The target is a DUF2203 domain-containing protein.

Target sequence: MDAEPSEPKLFTVQEAQEVVEKIRPMVDRMLRAFSQIREEIESATHEKSLQPGDSEVAQRLESRGVAPRLLKEINGTIQAIQSYGCVVNGPEVGLIDFPCLLGNEIVFLCWKFGEPKIGHWHRIPDGFAGRRALLERDDGAQSVTIVH

Starting binder sequence: NSLEAIMRFLRALLRRFRRRRREREGEDEDEEEDDAFIELLEAFLERLSNRGKRYEKLQRRVERKLRR

Here is the predicted structure of the unmutated complex.
């Protein structure tokens, strides 16, 4: 029995942009849930000079129902976003990657929440820090194949 | 910084759920719910902590498929 996952969907820039428009409010909601968790941790740790990893912090956030609810919401949102075929690589900061074929190489089209549209890409090992603008396809050996 | 605080919190929460699950072994309804949430926490921690390893794993799969 073949249990190997299917190959990733390969996006054109236009296809990825269309998904960005659909997922933007979902990513916003996800980031707000992270912000709420951060605020709850900060409040609990500040009140008694606790550390985020102390069991008392976990107990307090669990007993108020905040952390289980928000974590389930985040997980469900990640699953919904990834059902479009993209990858949620930085859910805590809103980083979404879209597999894309550049020549014979699969790269990521890269979008971060707050950017008006997809404008960057990176080789898979380079990550967000190594992303390049799409406008560089004629500048040296750096190009992104745009499939119309 | 902010991510590290969340990660330490999630690990503490996971330890709480694992301990509770062990103490409740044999209670059908609670055992199933605890297992599901533990799996969620484990997957979430892996996603947040192993971003570079995920990229390396994906890169190796891509290289294998491009090579004939």

All structures and effects here come from a computer model's assessment of the interface, not from measurement.

What does F17Y/D34A/Y55V do to the starting binder? F17 touches target E62, D34 has no steady contact, and Y55 hydrogen-bonds to target N89 and D97 while lying against F108, I124 and G127.

Prediction: Affinity is about unchanged, and the start remains the best design so far. Y17 adds a hydrogen bond to target E62. V55 gives up the tyrosine's hydrogen bonds but keeps hydrophobic contact with target F108 and I124, which may suffice.

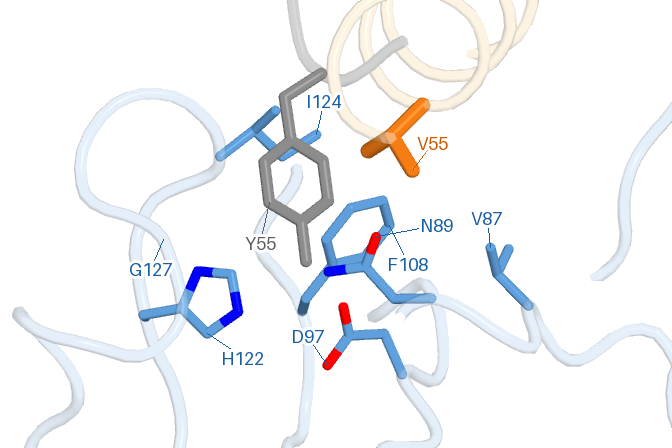
Y55V near target N89, D97 and F108, with the old side chain gray, the new one orange and target residues blue. Here and below, any dashes link polar atoms that lie close in one sampled model; the text counts only contacts that most of the models share.

How does R20Q/Y55F/L66V fare? R20 forms a salt bridge with target E62, Y55 bonds to target N89 and D97, and L66 grazes target N104.

Prediction: The mutant underperforms in silico. Q20 loses the bridge, F55 meets target V87, N89 and F108 without hydrogen bonds, and V66 touches target L101 and N104. The lost polar interactions may add up, but no replacement is isolated.

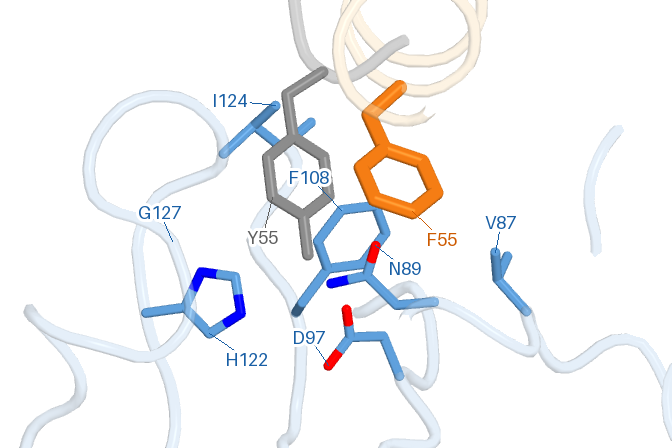
Y55F beside target V87, N89, D97 and F108.

What follows from S2K/L13E/L40V? S2 brushes target R38, L13 rests on target A58, and L40 lies against target K72 and N75.

Prediction: A large loss is predicted, and the binder cannot be placed with confidence. No contacts are available to explain it, though burying glutamate's charge where L13 sat is plausibly costly.

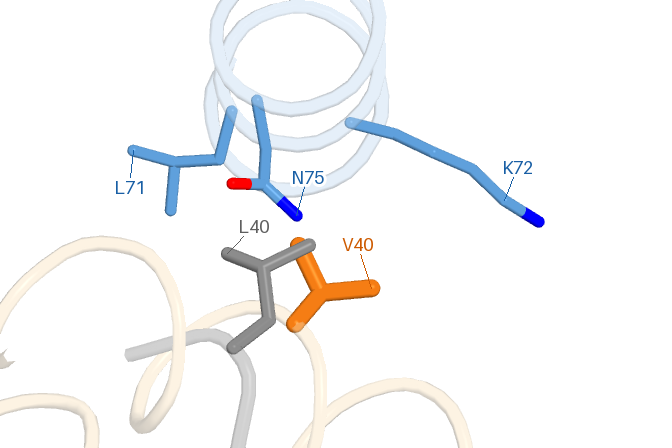
L40V with target L71, K72 and N75.

Does R18K/K65G change anything? R18 has no steady target partner, while K65, in the binder's third helix, forms a salt bridge with target E7.

Prediction: Computed affinity holds level. K18 also lacks a partner and G65 loses the bridge, suggesting that this charge pair contributes little.

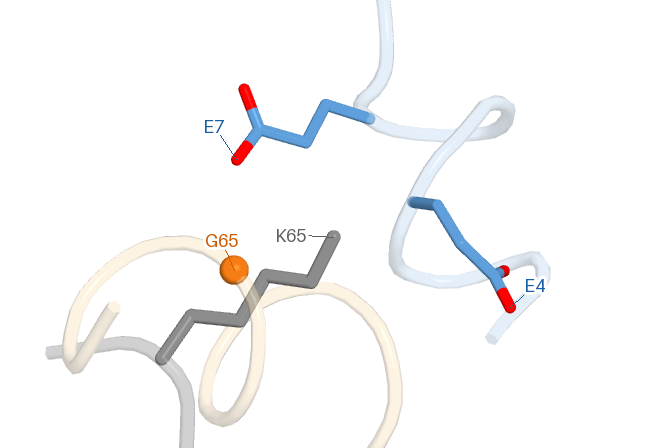
K65G near target E4 and E7.

What about F17Y/Y55V/R61K? F17 meets target E62, Y55 spans the target patch around D97 and F108, and R61 touches target P5.

Prediction: The mutant roughly ties with the best design so far. Y17 again bonds to target E62, V55 retains target F108 and I124, and K61 only skims target P5 and P8. R61's contact appears dispensable.

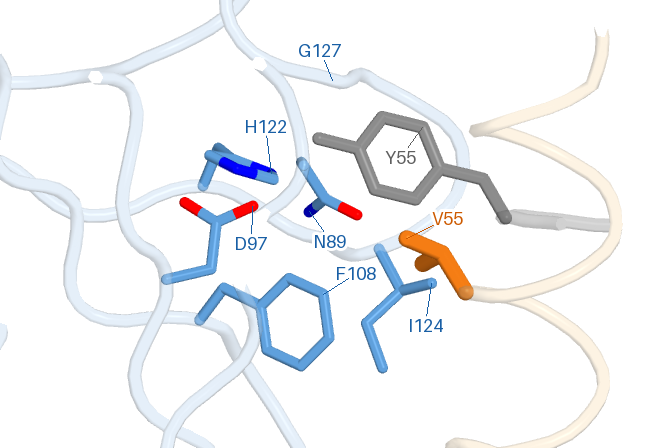
Y55V among target N89, D97, F108 and I124.

How does R51V/Y55I/L66F compare? R51 pairs with target E92 and bonds to the N89 backbone, Y55 bonds to target N89 and D97, and L66 brushes target N104.

Prediction: Predicted affinity falls. V51 and I55 touch target N89 without those polar bonds, F66 reaches target L10, and binder R47 loses its hold on target V88 and P91. Since valine is tolerated at 55, losing R51 is a plausible cause.

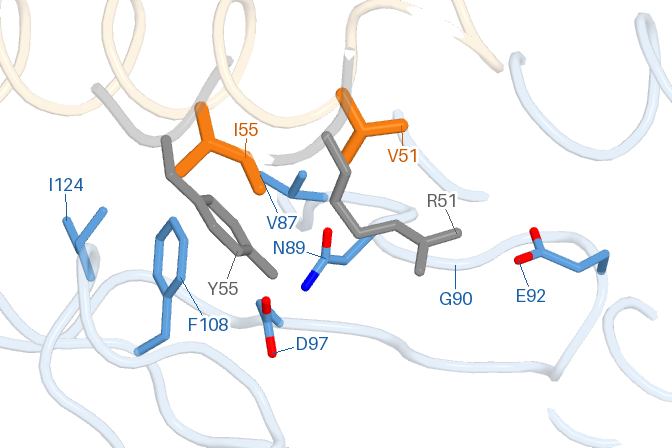
Y55I and R51V beside target N89, E92, D97 and F108.

What happens with Y55V/K65G? Y55 bonds to target N89 and D97, and K65 pairs with target E7.

Prediction: There is no clear change. V55 contacts only target I124, and G65 hardly reaches target E7. With no F17Y to compensate, the result suggests that Y55's hydrogen bonds are optional.

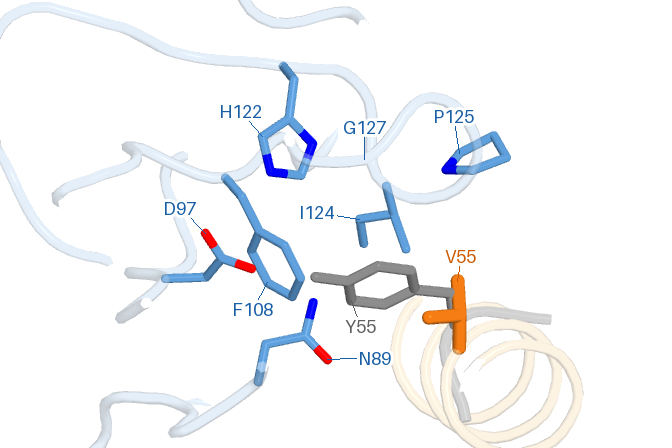
Y55V with target N89, D97, F108 and I124.

Where does F37M/K65G lead? F37, in the binder's second helix, covers target P68, L71 and K72, while K65 pairs with target E7.

Prediction: Modelled affinity stays much the same. M37 keeps target P68 and K72, and G65 just brushes target S6. Flexible, hydrophobic methionine seems an adequate substitute for the ring.

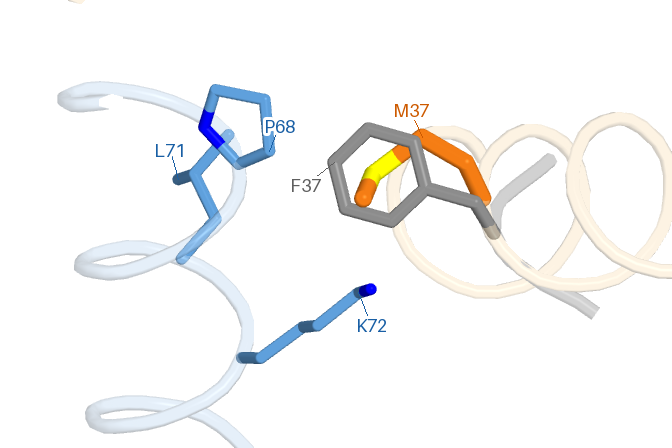
F37M against target P68, L71 and K72.

What is the effect of L10H/R61A? Binder L10, in the first helix, sits against target L71, and R61 touches target P5.

Prediction: The result is a predicted loss. H10 contacts target I37 and L71, binder F9 loses target I37, and A61 grazes target S6. Polar histidine probably suits this hydrophobic surface poorly, although R61A may contribute.

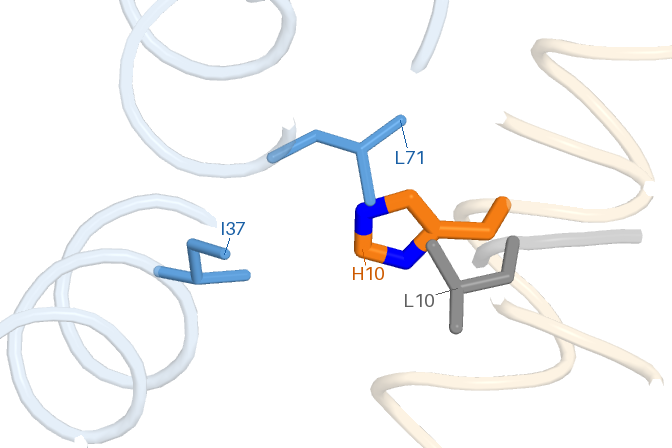
L10H beside target I37 and L71.

How does F9V/L40N/R47Q perform? F9 nestles among target I37, I41, V57, A58, L61 and A67. L40 meets target K72 and N75, and R47 bonds to target Q82 and the V88 backbone.

Prediction: It underperforms in silico. V9 reaches only target I41, P52 and V57, N40 makes a backbone hydrogen bond to target N75, and Q47 keeps the V88 bond but loses Q82. Valine likely underfills F9's hydrophobic pocket, though the other replacements could share the cost.

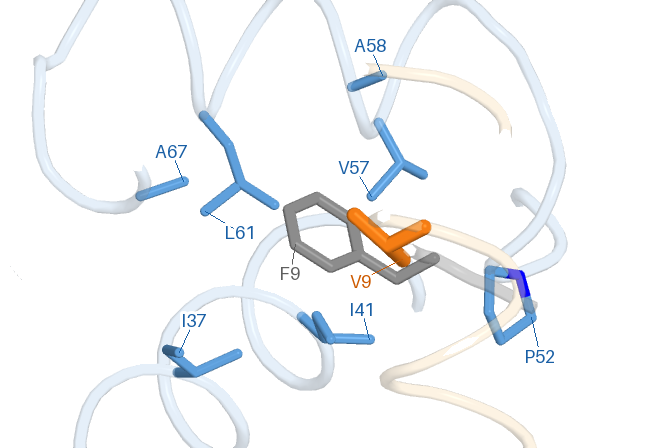
F9V among target I37, I41, V57, L61 and A67.

What does L3P/L40E bring? L3 touches target E92, and L40 rests on target K72 and N75.

Prediction: Affinity is predicted to fall. P3 keeps its contact, but E40 scarcely meets either partner, and binder F37 loses target K72. No salt bridge to that lysine appears, so position 40 may prefer a nonpolar group. Proline could also disturb the first helix.

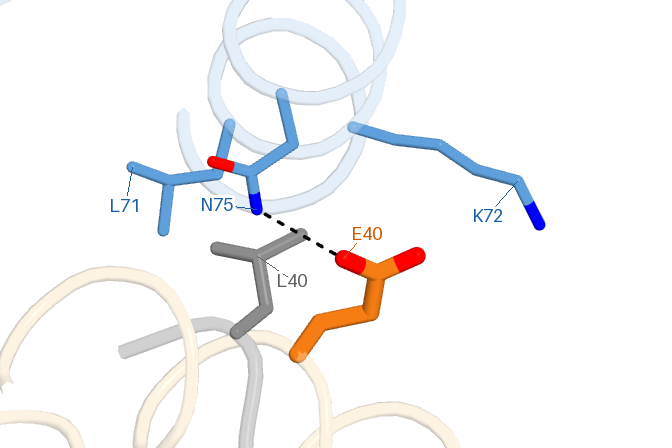
L40E near target L71, K72 and N75.

And L3K/F37M? L3 lies against target E92, and F37 against target P68, L71 and K72.

Prediction: Neither a gain nor a loss emerges. K3 only brushes target E92 despite their opposite charges, and M37 again holds target P68 and K72. L3's contact therefore seems minor.

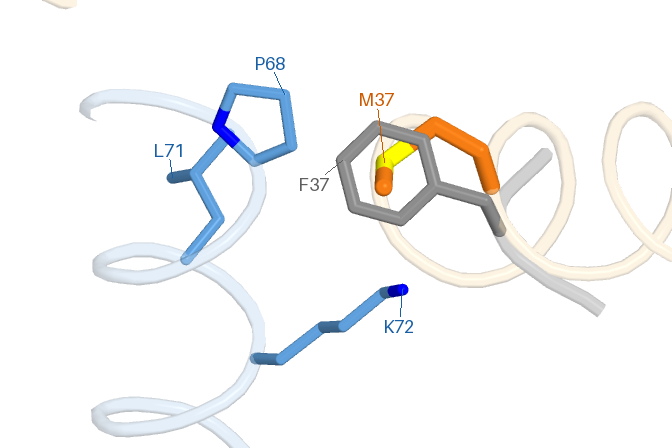
F37M beside target P68, L71 and K72.

What comes of R20N/L48Y? R20 forms a salt bridge with target E62, and L48 touches target P91.

Prediction: The mutant is about level in silico. N20 loses the bridge. Y48 keeps target P91 and takes over binder R47's contact with target I78 and its bond to the V88 backbone, so the tyrosine may be exchanging interactions more than adding them.

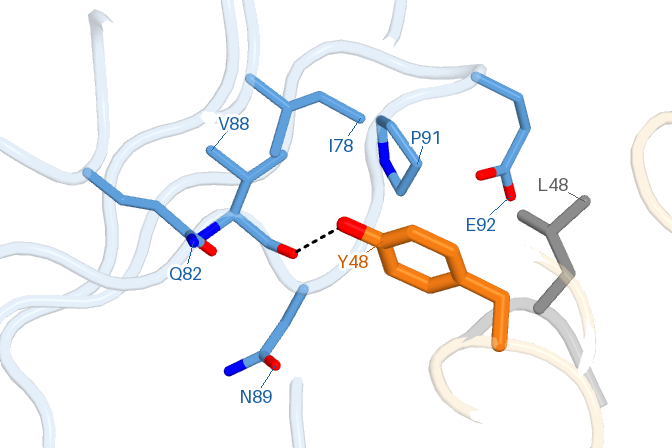
L48Y with target I78, V88 and P91.

How does the binder respond to L13V/R16Q? Both original residues touch target A58, and R16 also meets target Q59 and forms a salt bridge with E62.

Prediction: Predicted affinity falls sharply. V13 still touches target A58, and Q16 hydrogen-bonds to target E62 and the Q59 backbone. These modest shifts hardly explain so large a loss. The missing charge pair and valine's poorer fit in a helix may both matter.

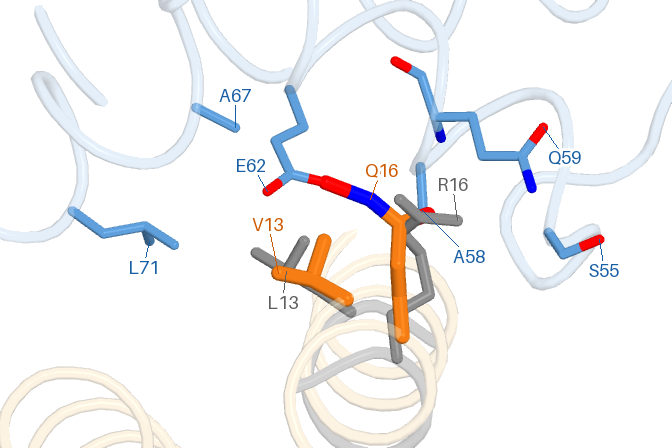
R16Q and L13V near target A58, Q59 and E62.

What does R8V/L13W/R61V do? R8, L13 and R61 rest on target P52, A58 and P5, respectively.

Prediction: The mutant underperforms severely in silico and yields no reliable bound arrangement. Tryptophan may be too bulky here. Glutamate, valine and tryptophan at 13 all accompany large losses, suggesting a close fit for leucine, though none is tested alone.

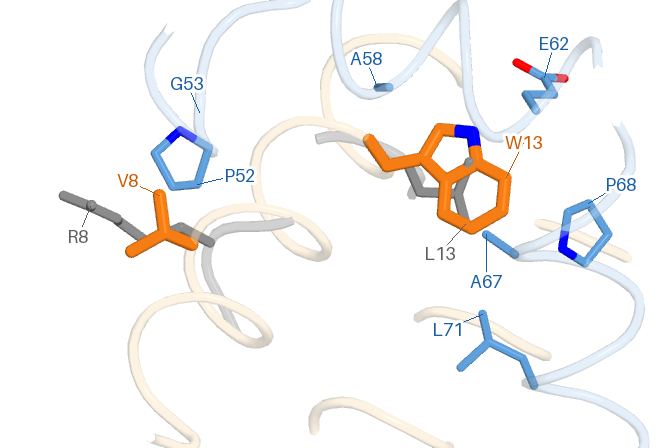
L13W and R8V with target P52, A58 and E62.

How does A5Y/R51H/L66H turn out? A5 touches target P52, R51 engages target N89 and E92, and L66 skims target N104.

Prediction: A loss is predicted, so the start is still the best design so far. Y5 adds target I41 and E42 and a hydrogen bond to T45, while H66 bonds to target N104. However, H51 loses the salt bridge, and binder R47 loses its hydrogen bonds. Removing R51 may outweigh the additions, although both mutants lacking it also alter L66.

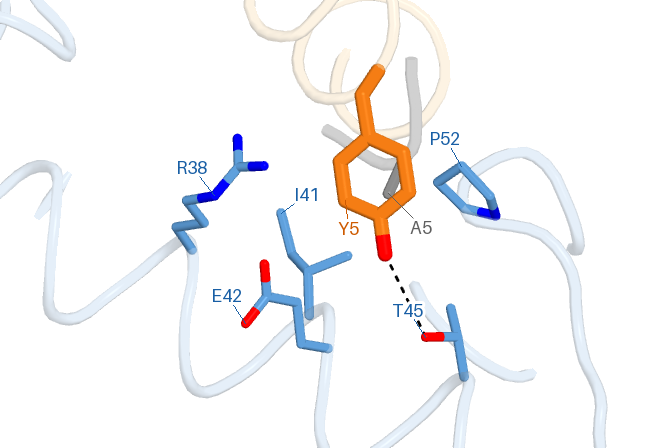
A5Y beside target I41, E42, T45 and P52.

What happens with L40I/V62Y/R67E? L40 meets target K72 and N75, V62 in the third helix touches target I106, and R67 has no steady contact.

Prediction: Predicted affinity rises, and all three replacements carry forward into the best design so far. Y62 spreads across target P8, P99, I106, F108 and I124, while I40 keeps target N75 and E67 finds no partner. The ring's wider reach over a hydrophobic patch is the likeliest explanation, though it is not isolated.

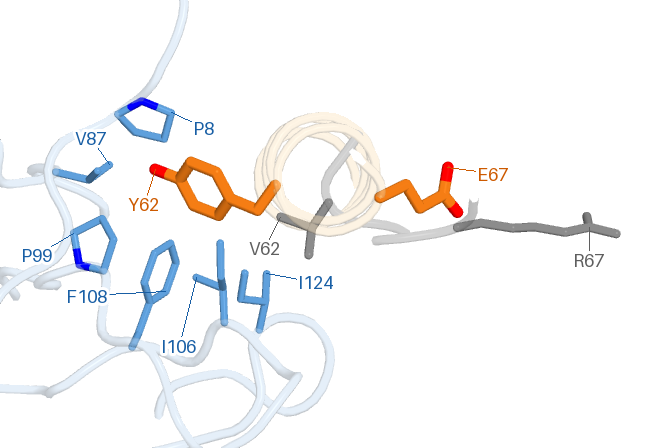
V62Y and R67E, with target P8, P99, I106, F108 and I124.

On this background, what does I6Y/F44I do? I6 now only grazes target F34, R38 and I41, while F44 lies against target L71, I74, N75 and I78.

Prediction: The mutant outperforms the best design so far in silico, and both replacements are kept. Y6 hydrogen-bonds to the target F34 backbone and contacts target F34, I37, R38 and E92. The smaller I44 retains target L71 and I74. Tyrosine's ring and hydroxyl may suit this partly polar site, but the two contributions cannot be separated.

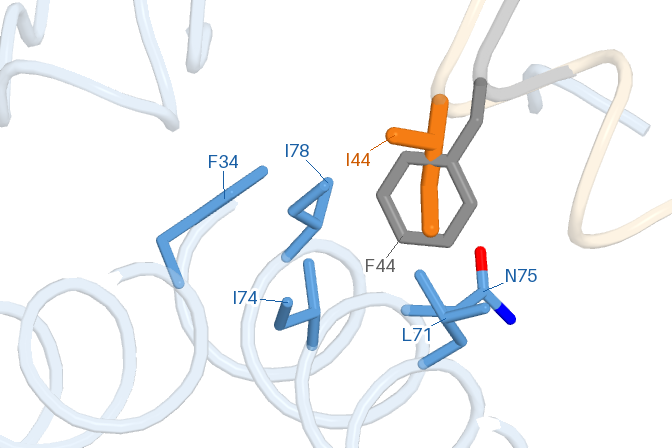
F44I among target L71, I74, N75 and I78.

What results from adding F37M/R47I/R68V? F37 covers target P68, L71 and K72, R47 bonds to target Q82 and V88 beside I78 and P91, and R68 has no steady partner.

Prediction: Computed affinity barely moves, and the replacements are not kept. M37 preserves its contacts and V68 gains none. I47 lies against target I78, N89 and P91, suggesting that nonpolar contact can stand in for arginine's hydrogen bonds.

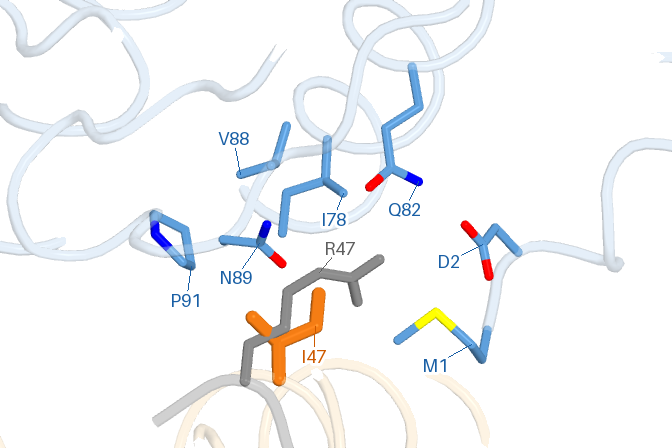
R47I near target I78, Q82, N89 and P91.

Which design is best overall? The predictions favor the starting binder with I6Y/L40I/F44I/V62Y/R67E, whose interface is modelled with confidence.

Final sequence: NSLEAYMRFLRALLRRFRRRRREREGEDEDEEEDDAFIEILEAILERLSNRGKRYEKLQRRYERKLER

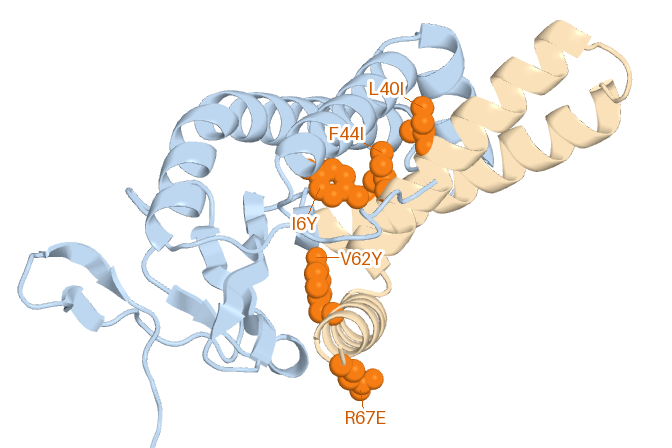
The final complex, with the target pale blue, the binder pale orange and side chains that differ from the start as orange spheres.

What does this target want from a binder? The predictions favor broad hydrophobic contact supported by selected charge pairs, though every inference rests on combined replacements. In the binder's first helix, they favor tyrosine at 6 beside target F34, a large hydrophobic group at 9, leucines at 10 and 13, and arginine at 16 facing target E62. The second helix suits nonpolar side chains: phenylalanine or methionine at 37, and isoleucine at 40 and 44. In the third, they favor arginine at 51 opposite target E92 and tyrosine at 62 over target P99, I106 and F108.

Binder positions 17, 47 and 65 appear more forgiving, and 55 accepts valine. The predictions argue against replacing L13, shrinking F9, putting polar residues at 10 or 40, or giving up the salt bridges of R16 and R51.